# Nanobody mutations at the interface with a DUF6968 protein

The target was a DUF6968 domain-containing protein from Acetobacteraceae.

Target sequence: MIATRVYEVDGRPELRVAIEQPIMEENGNWFCGYEIQGPKTSIKGSFGGADALQALILAIYAIRLKLELSDEYLEGRLSLDGAKDHLDLPDPALHPHHPANVEHFRRHAPEA

Starting nanobody, numbered sequentially like the target: QVQLQESGGGLVQAGGSLRLSCAASGSISSIDGIGWYRQAPGKEREFVAGILRDGGTNYADSVKGRFTISRDNAKNTVYLQMNSLKPEDTAVYYCAVDDAILLLRFGYKGFSRGYWGQGTQVTVSS

Predicted complex (target, then binder):
């Protein structure tokens, strides 16, 4: 595991997310493993890409999307540091190629 | 892991319809991304349609408006209704559990260690 995080379920630290080091397979494809372990969620998966960075980024996107589909999230019981509206993970729907994503993070900055 | 078994393939005239079924040996209610891929002779396997745990769907451009995916969690079955079939739809169709389906709607190219059934042949004659 190269990174981990724990979310609260009903205020208790019961859902763990973990990311593994990306690994190149014999065929040249890269895979990044991940886990999500919680009271109603038990996932062990991986995501592949053309290089290690792509595999890692896609695995992080997959973690976010799977959390949004989890029973803990849909039941409104998942939080991070008490905040229920924030997973603190990149959102693929707000990818940088979407101008609104970039403008959203800069909306209160002075315009040139 | 659940076992996936496709059925409903066959020979059909152009303009006709077929309904494919993917029966799972266990519960699919917790499976986040499930759907259909196809492979024509001498070609790479390609995405056809996917359905998410929340009911969201995604289709390849070549089948939009003609194909409809659905899931019945009580029956542990995923369906692909194929209408207005064309000779170009001739392929082996595979049901698959594949996390790549979650990201395809955002235009990301990647692949996952999904699993799939043995496939069912669809042949569309002109």
């Amino acid at each position: 595991m190269i990174a981990t995080r724990v979310y609260e379920v009903d205020g208790r630290p019961e859902l763990r997310v973990a990311i593994e080091q990306p690994i190149m397979e014999e065929n040249g494809n890269w895979f990044c493993g991940y886990e999500i372990q919680g009271p109603k969620t038990s996932i062990k998966g991986s995501f592949g890409g053309a290089d290690a960075l792509q595999a890692l980024i896609l695995a992080i996107y997959a973690i976010r999307l799977k959390l949004e589909l989890s029973d803990e999230y849909l039941e409104g019981r998942l939080s991070l540091d008490g905040a229920k509206d924030h997973l603190d993970l990149p959102d693929p729907a707000l990818h940088p190629h979407h101008p609104a994503n970039v403008e959203h993070f800069r909306r209160h900055a002075p315009e040139a | 892991q659940v076992q996936l078994q496709e059925s409903g393939g066959g020979l059909v005239q152009a303009g006709g319809s077929l309904r494919l079924s993917c029966a799972a040996s266990g519960s699919i209610s917790s499976i986040d991304g499930i759907g259909w891929y196809r492979q024509a002779p001498g070609k790479e396997r390609e995405f056809v349609a996917g359905i998410l745990r929340d009911g969201g769907t995604n289709y390849a451009d070549s089948v939009k408006g003609r194909f409809t995916i659905s899931r019945d969690n009580a029956k542990n079955t995923v369906y692909l209704q194929m209408n207005s079939l064309k000779p170009e739809d001739t392929a082996v169709y595979y049901c698959a559990v594949d996390d790549a389906i979650l990201l395809l709607r955002f235009g990301y190219k990647g692949f996952s260690r999904g699993y799939w059934g043995q496939g069912t042949q669809v042949t569309v004659s002109s």

All structures and outcomes here come from predictions, and no affinity was measured.

## CDR3 and the neighboring CDR2

Round 1 combined F106L, K109E and F111M, and was far inferior to the starting design by the score. In the starting nanobody, F106 rested against target L65, P92 and A93, while K109 had no stable partner. Binder F111 covered target N29, F31, G48 and G49, with a backbone hydrogen bond to G48. The variant could not be placed reliably, leaving the cause unresolved.

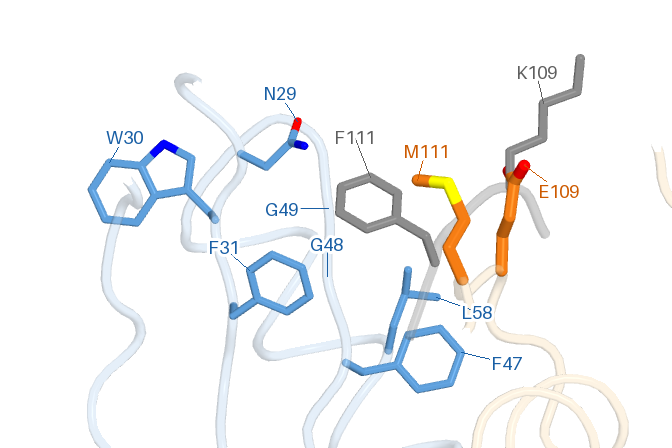
F111M and K109E overlaid on the earlier pose near target N29, F31 and G48, with old side chains gray, new ones orange and target residues blue. Only one of the repeated predictions is pictured each time, with dashes for its possible hydrogen bonds; the discussion ignores those that don't recur across predictions.

In round 2, R53K, L103I and F106L were predicted to weaken binding. Binder R53 had formed a salt bridge with target D71 and a hydrogen bond to the L69 backbone. Binder L103 had lain among target F47, L58, L65 and P92. Even these conservative changes alter reach and shape, but the pose was too uncertain to show which mattered.

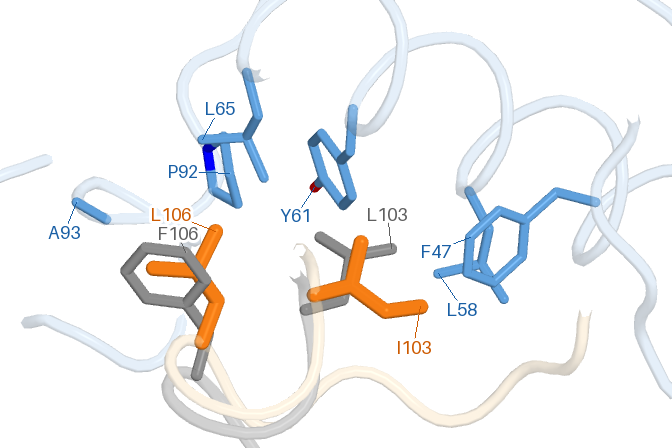
F106L and L103I overlaid on the earlier pose near target F47, L58, L65 and P92.

Round 3 introduced K109R, F111L and R113K, and was superior by the score, becoming the running best. Binder R109 gained a contact with target V102. Binder L111 kept target N29, F31 and the backbone bond to G48, though it left G49. Binder K113 retained the salt bridge to target E25 and the contact with F31, but lost the hydrogen bond to S46. A ring at 111 and an arginine at 113 were thus apparently dispensable, although no single mutation could be credited.

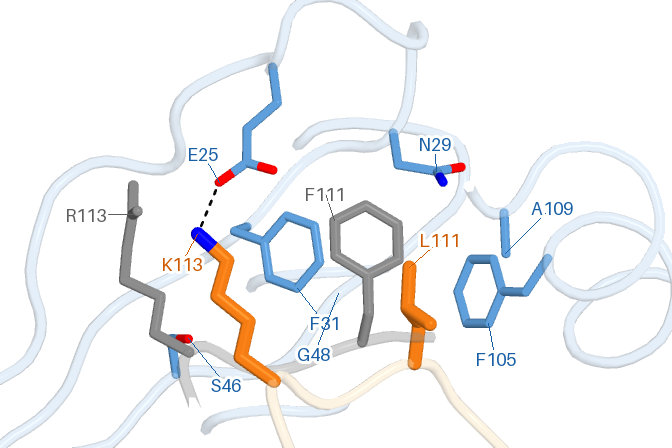
F111L and R113K beside target E25, N29, F31 and G48.

R53Y, L102D and F106Y, tested in round 4, were predicted to weaken binding greatly. No dependable pose emerged. Binder L102 had touched target L65, K66 and L69, so aspartate may have put a charge on a largely nonpolar surface. Tyrosine at 53 also removed the charge that had paired with target D71.

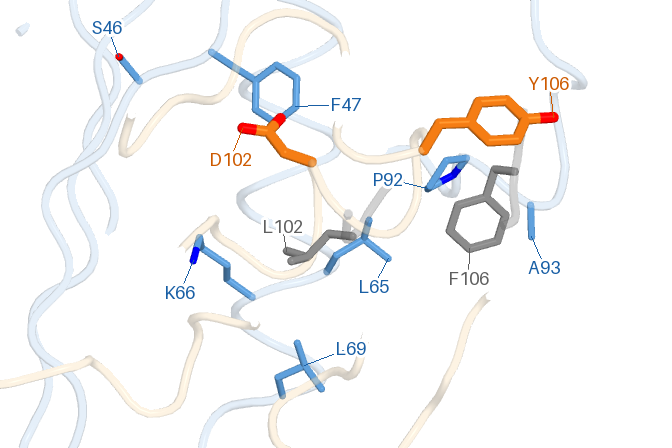
F106Y and L102D overlaid on the earlier pose near target L65, K66, L69 and P92.

## CDR1 at the target's K66 helix

Round 5 tested D32G alone, which was far inferior by the score. Binder D32 had made a salt bridge with target K66 and touched L69, whereas glycine only grazed K66. Binder I31 picked up target I43 and K66, but binder L102 lost L69. The added nonpolar contact evidently did not replace the charge pair.

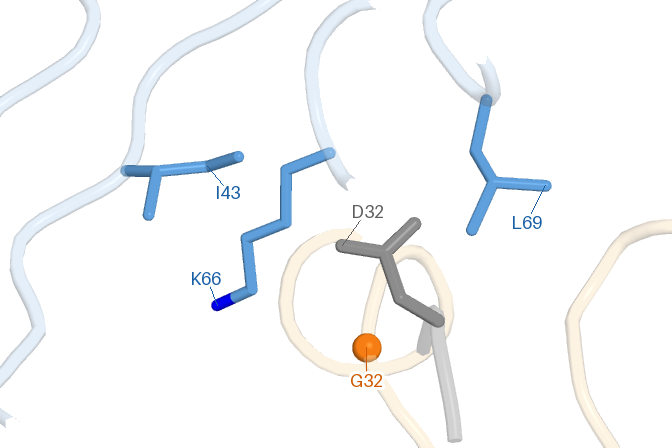
D32G beside target I43, K66 and L69.

## CDR3 around the target's P92–H97 segment

Y108I, in round 6, was predicted to strengthen binding greatly and joined the round 3 mutations in the running best. The tyrosine had contacted target L58, Y61 and H97 and hydrogen-bonded to the H95 backbone. Isoleucine gave up that bond and sat against target Y61, P92 and H95, while the backbone of binder F106 gained a hydrogen bond to target H97. The smaller, branched side chain may have let the loop settle more closely against this segment.

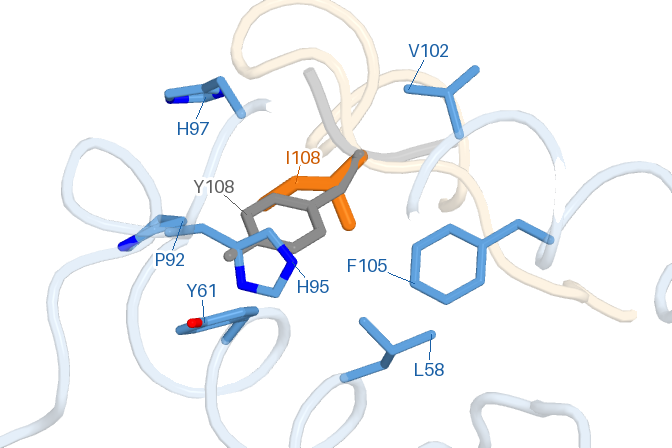
Y108I among target L58, Y61, P92, H95 and H97.

By the score, F106Q in round 7 was far inferior to the new running best. The phenyl ring had occupied the nonpolar patch of target L65, P92 and A93, and the glutamine variant had no reliable placement. A flexible polar amide was probably a poor substitute on that surface.

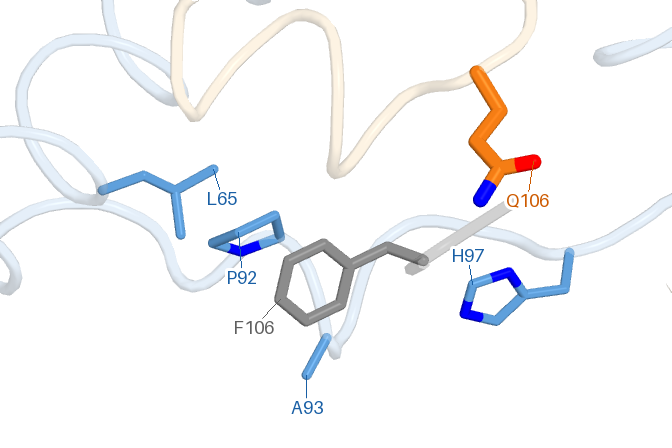
F106Q overlaid on the earlier pose near target L65, P92, A93 and H97.

Round 8 brought together F106Y, G107S and K113F, with a large predicted weakening of binding. The pose was again uncertain. The mutations added a hydroxyl to the ring at 106, restricted a glycine that had no lasting target contact, and removed the charge paired with target E25. Any of these could have contributed.

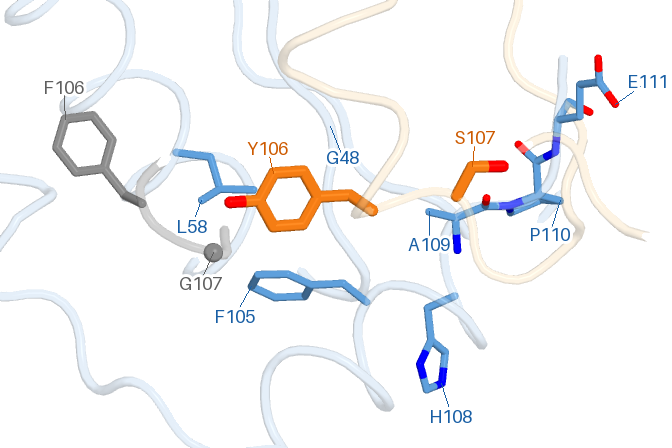
F106Y and G107S overlaid on the earlier pose, with target L58, F105, A109 and P110 drawn.

Round 9, with D32Y, F106Y and G110Y, proved far inferior by the score. Binder Y32 touched target I43, K66 and L69 but could not form the salt bridge, while Y106 kept the phenylalanine's contacts. Binder G110 had only brushed the target; tyrosine reached target G49, L58 and V102 and hydrogen-bonded to Q54. However, binder L102 lost target L65 and L69, and binder I108 lost P92. The added bulk may have disturbed the existing fit.

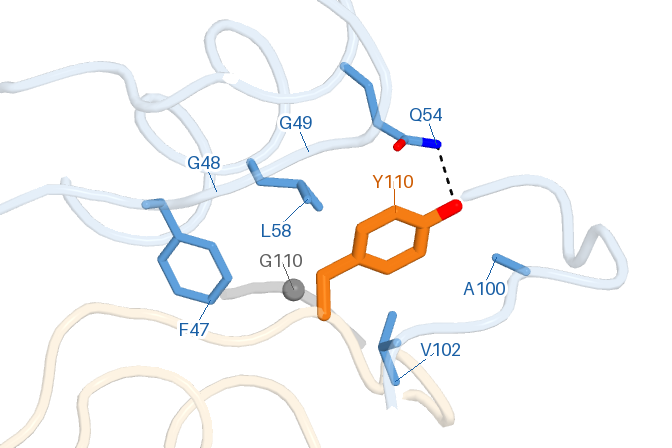
G110Y among target G49, Q54, L58 and V102.

In round 10, F106W was predicted to weaken binding sharply. Tryptophan kept the contacts with target L65, P92 and A93 and the backbone bond to H97, so the contacts did not explain the result. The site may favor the particular size and shape of a phenyl ring.

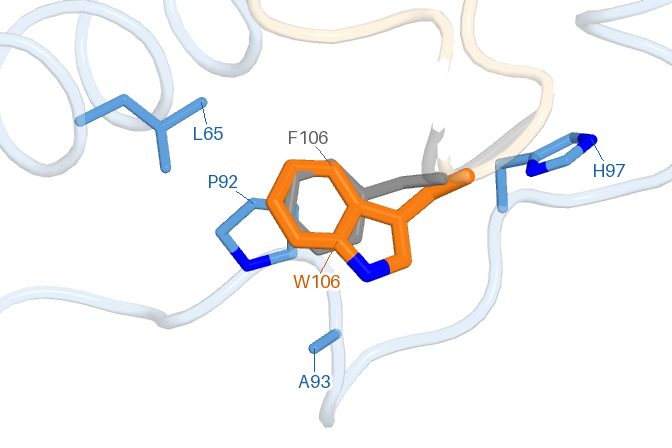
F106W beside target L65, P92, A93 and H97.

## The target's K66–D71 region and F47 strand

Round 11 combined D54Y, D99N and G110R and was far inferior by the score. Binder D54 had touched target L69, and binder D99 had lain against target F47 while forming a salt bridge with K66. Asparagine removed that charge, and the other mutations added bulk. Without a trustworthy pose, their effects could not be separated.

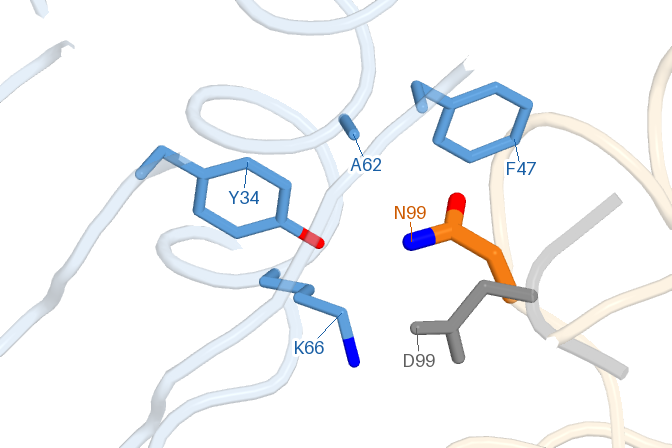
D99N overlaid on the earlier pose near target Y34, F47 and K66.

A large weakening of binding was predicted for R53K, F106L and G110S in round 12. Binder K53 preserved the bonds to target D71 and the L69 backbone, and binder S110 and S112 gained contact with target F47. Leucine at 106 still touched target L65, P92 and A93, but its backbone bond to H97 disappeared. That loss was a plausible contributor, though it was not isolated.

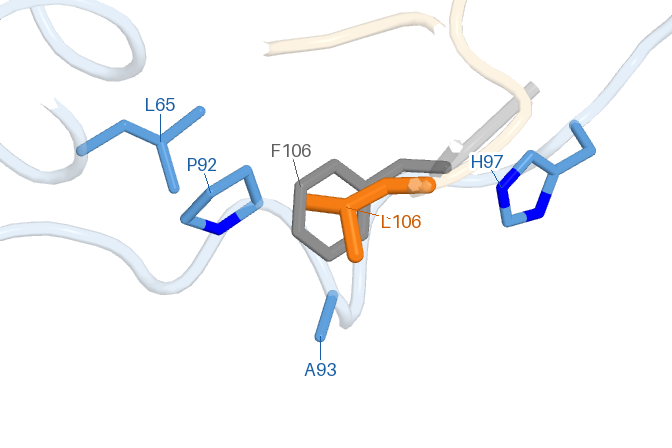
F106L beside target L65, P92, A93 and H97.

D99E, L102I and G110A made round 13 inferior by the score. Binder E99 kept the salt bridge to target K66 and added a hydrogen bond to Y34, while binder A110 contacted target F47 and L58. Isoleucine at 102 gained target F47 and A62 but left L69. The new contacts brought no net benefit.

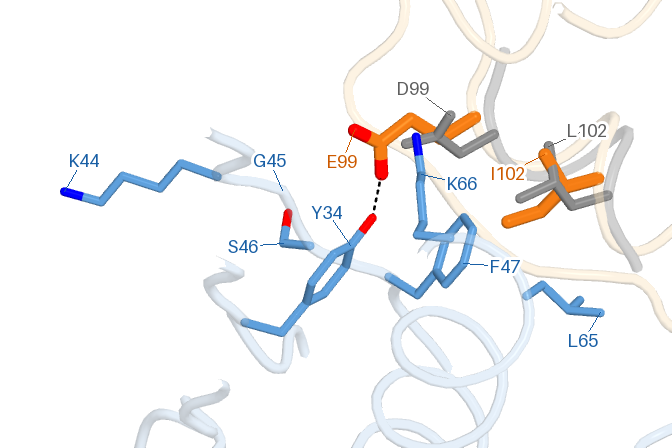
L102I and D99E near target Y34, F47, L65 and K66.

Round 14 tested L102I alone, and it too was predicted to weaken binding. The isoleucine retained target L65 and K66 and exchanged L69 for A62. Branching closer to the backbone probably suited this helix face less well, and may account for part of the round 13 result.

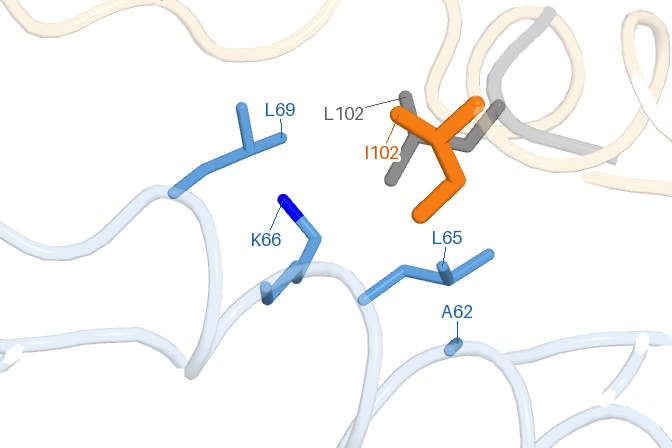
L102I beside target A62, L65, K66 and L69.

In round 15, D54E was far inferior by the score. Aspartate had rested against target L69, which the longer glutamate scarcely reached. Binder L102 also lost L69, although binder D32 added contact with target K66. Because the charge was unchanged, side-chain length and local fit were the likelier causes.

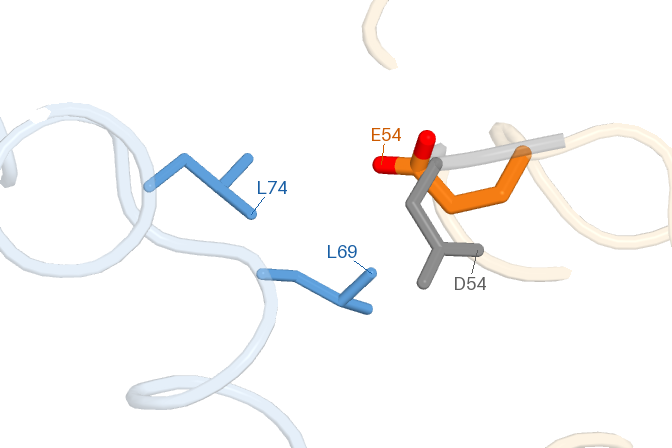
D54E near target L69 and L74.

## Contacts across the target's helix and strands

Round 16 introduced L102F, R109G and L111F, which together were predicted to weaken binding substantially. Binder F102 kept the leucine's partners, and binder F111 gained target G49 and F105 while leaving A109. Glycine at 109 largely gave up the arginine's contact with target F105, though it also removed a positive charge near target R106. Elsewhere, binder I31 gained target I43, K66 and L69, but binder D32 lost L69 and binder L103 lost L65. These scattered changes did not single out a cause.

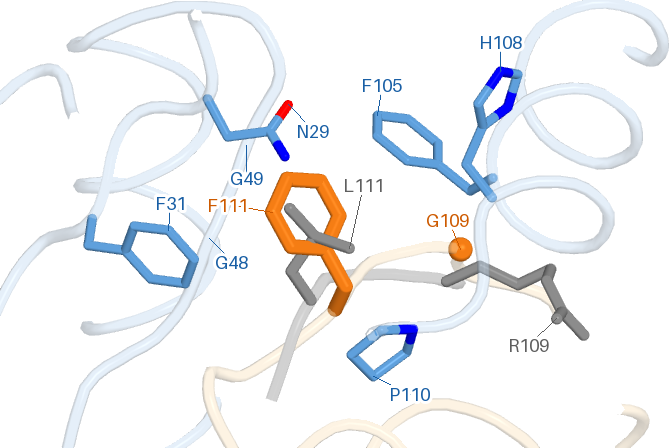
L111F and R109G near target N29, F31, G48 and F105.

D32A, in round 17, was far inferior by the score. Alanine still touched target L69, but the salt bridge to K66 was gone, the pose shifted, and binder L102 lost L69. Together with the glycine result, this suggested that the aspartate helped hold the nanobody in position on the helix.

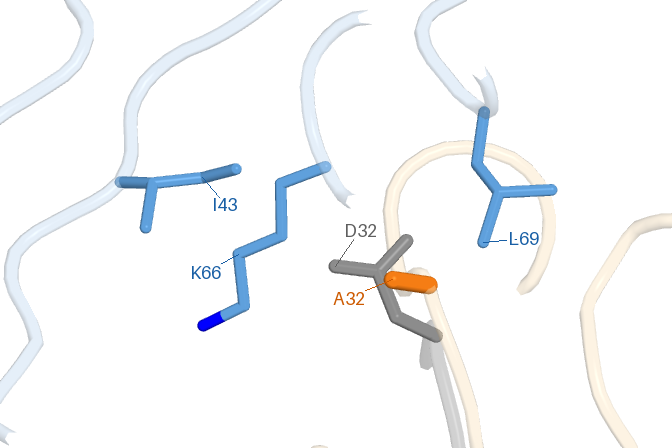
D32A beside target I43, K66 and L69.

Round 18 combined D99H, L103M and K113W, for which much weaker binding was predicted. The variant's placement was unreliable. It lacked the charges that had paired with target K66 and E25, and had a more flexible side chain in place of the leucine lying among target F47, L58, Y61 and L65. Their individual costs remained unknown.

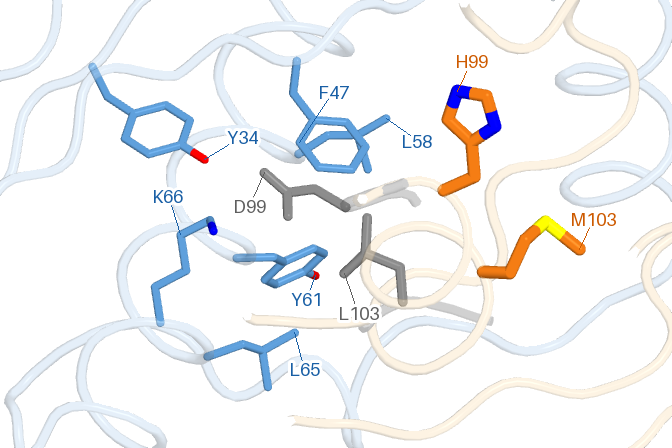
L103M and D99H overlaid on the earlier pose near target F47, L58, L65 and K66.

## The resulting interface

The best design overall came from round 6 and carried Y108I, K109R, F111L and R113K. It was far superior to the start by the score, and its interface was predicted with confidence.

Final nanobody: QVQLQESGGGLVQAGGSLRLSCAASGSISSIDGIGWYRQAPGKEREFVAGILRDGGTNYADSVKGRFTISRDNAKNTVYLQMNSLKPEDTAVYYCAVDDAILLLRFGIRGLSKGYWGQGTQVTVSS

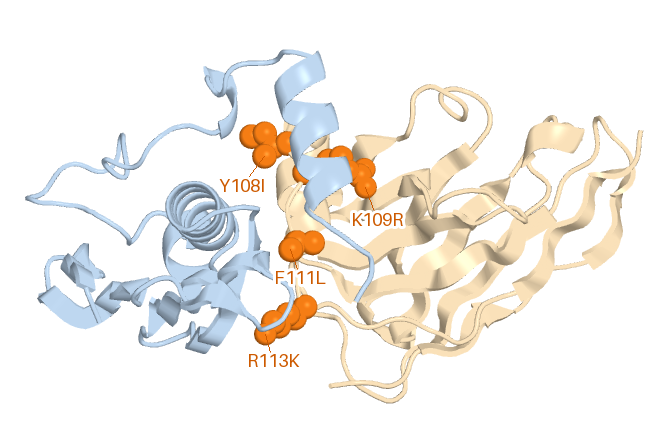
The final complex, with the target pale blue, the nanobody pale orange and the side chains that differ from the start as orange spheres.

The predictions favored a closely fitted, nonpolar CDR3 core. It placed leucine at 102 against target L65, K66 and L69, leucine at 103 among F47, L58, Y61 and L65, and phenylalanine at 106 over L65, P92 and A93. At 108, isoleucine against target Y61, P92 and H95 was strongly preferred to tyrosine. Binder L111 covered target N29 and F31, and backbone hydrogen bonds joined binder 106 to target H97 and binder 111 to G48.

Around that core, the favored design paired binder D32 and D99 with target K66, binder R53 with target D71, and binder K113 with target E25. Of these pairs, only the one at 32 was tested by single mutations. A short aspartate at 54 was preferred to glutamate beside target L69, and binder R109 lay against target F105 despite the nearby R106.

The predictions argued against removing the charge at 32, lengthening the side chain at 54, using isoleucine at 102, or making 106 polar or larger. Every replacement of binder G110 also fared poorly, though always alongside other mutations. Extra contacts or a conserved residue class did not ensure a better prediction when the fit of the existing interface changed.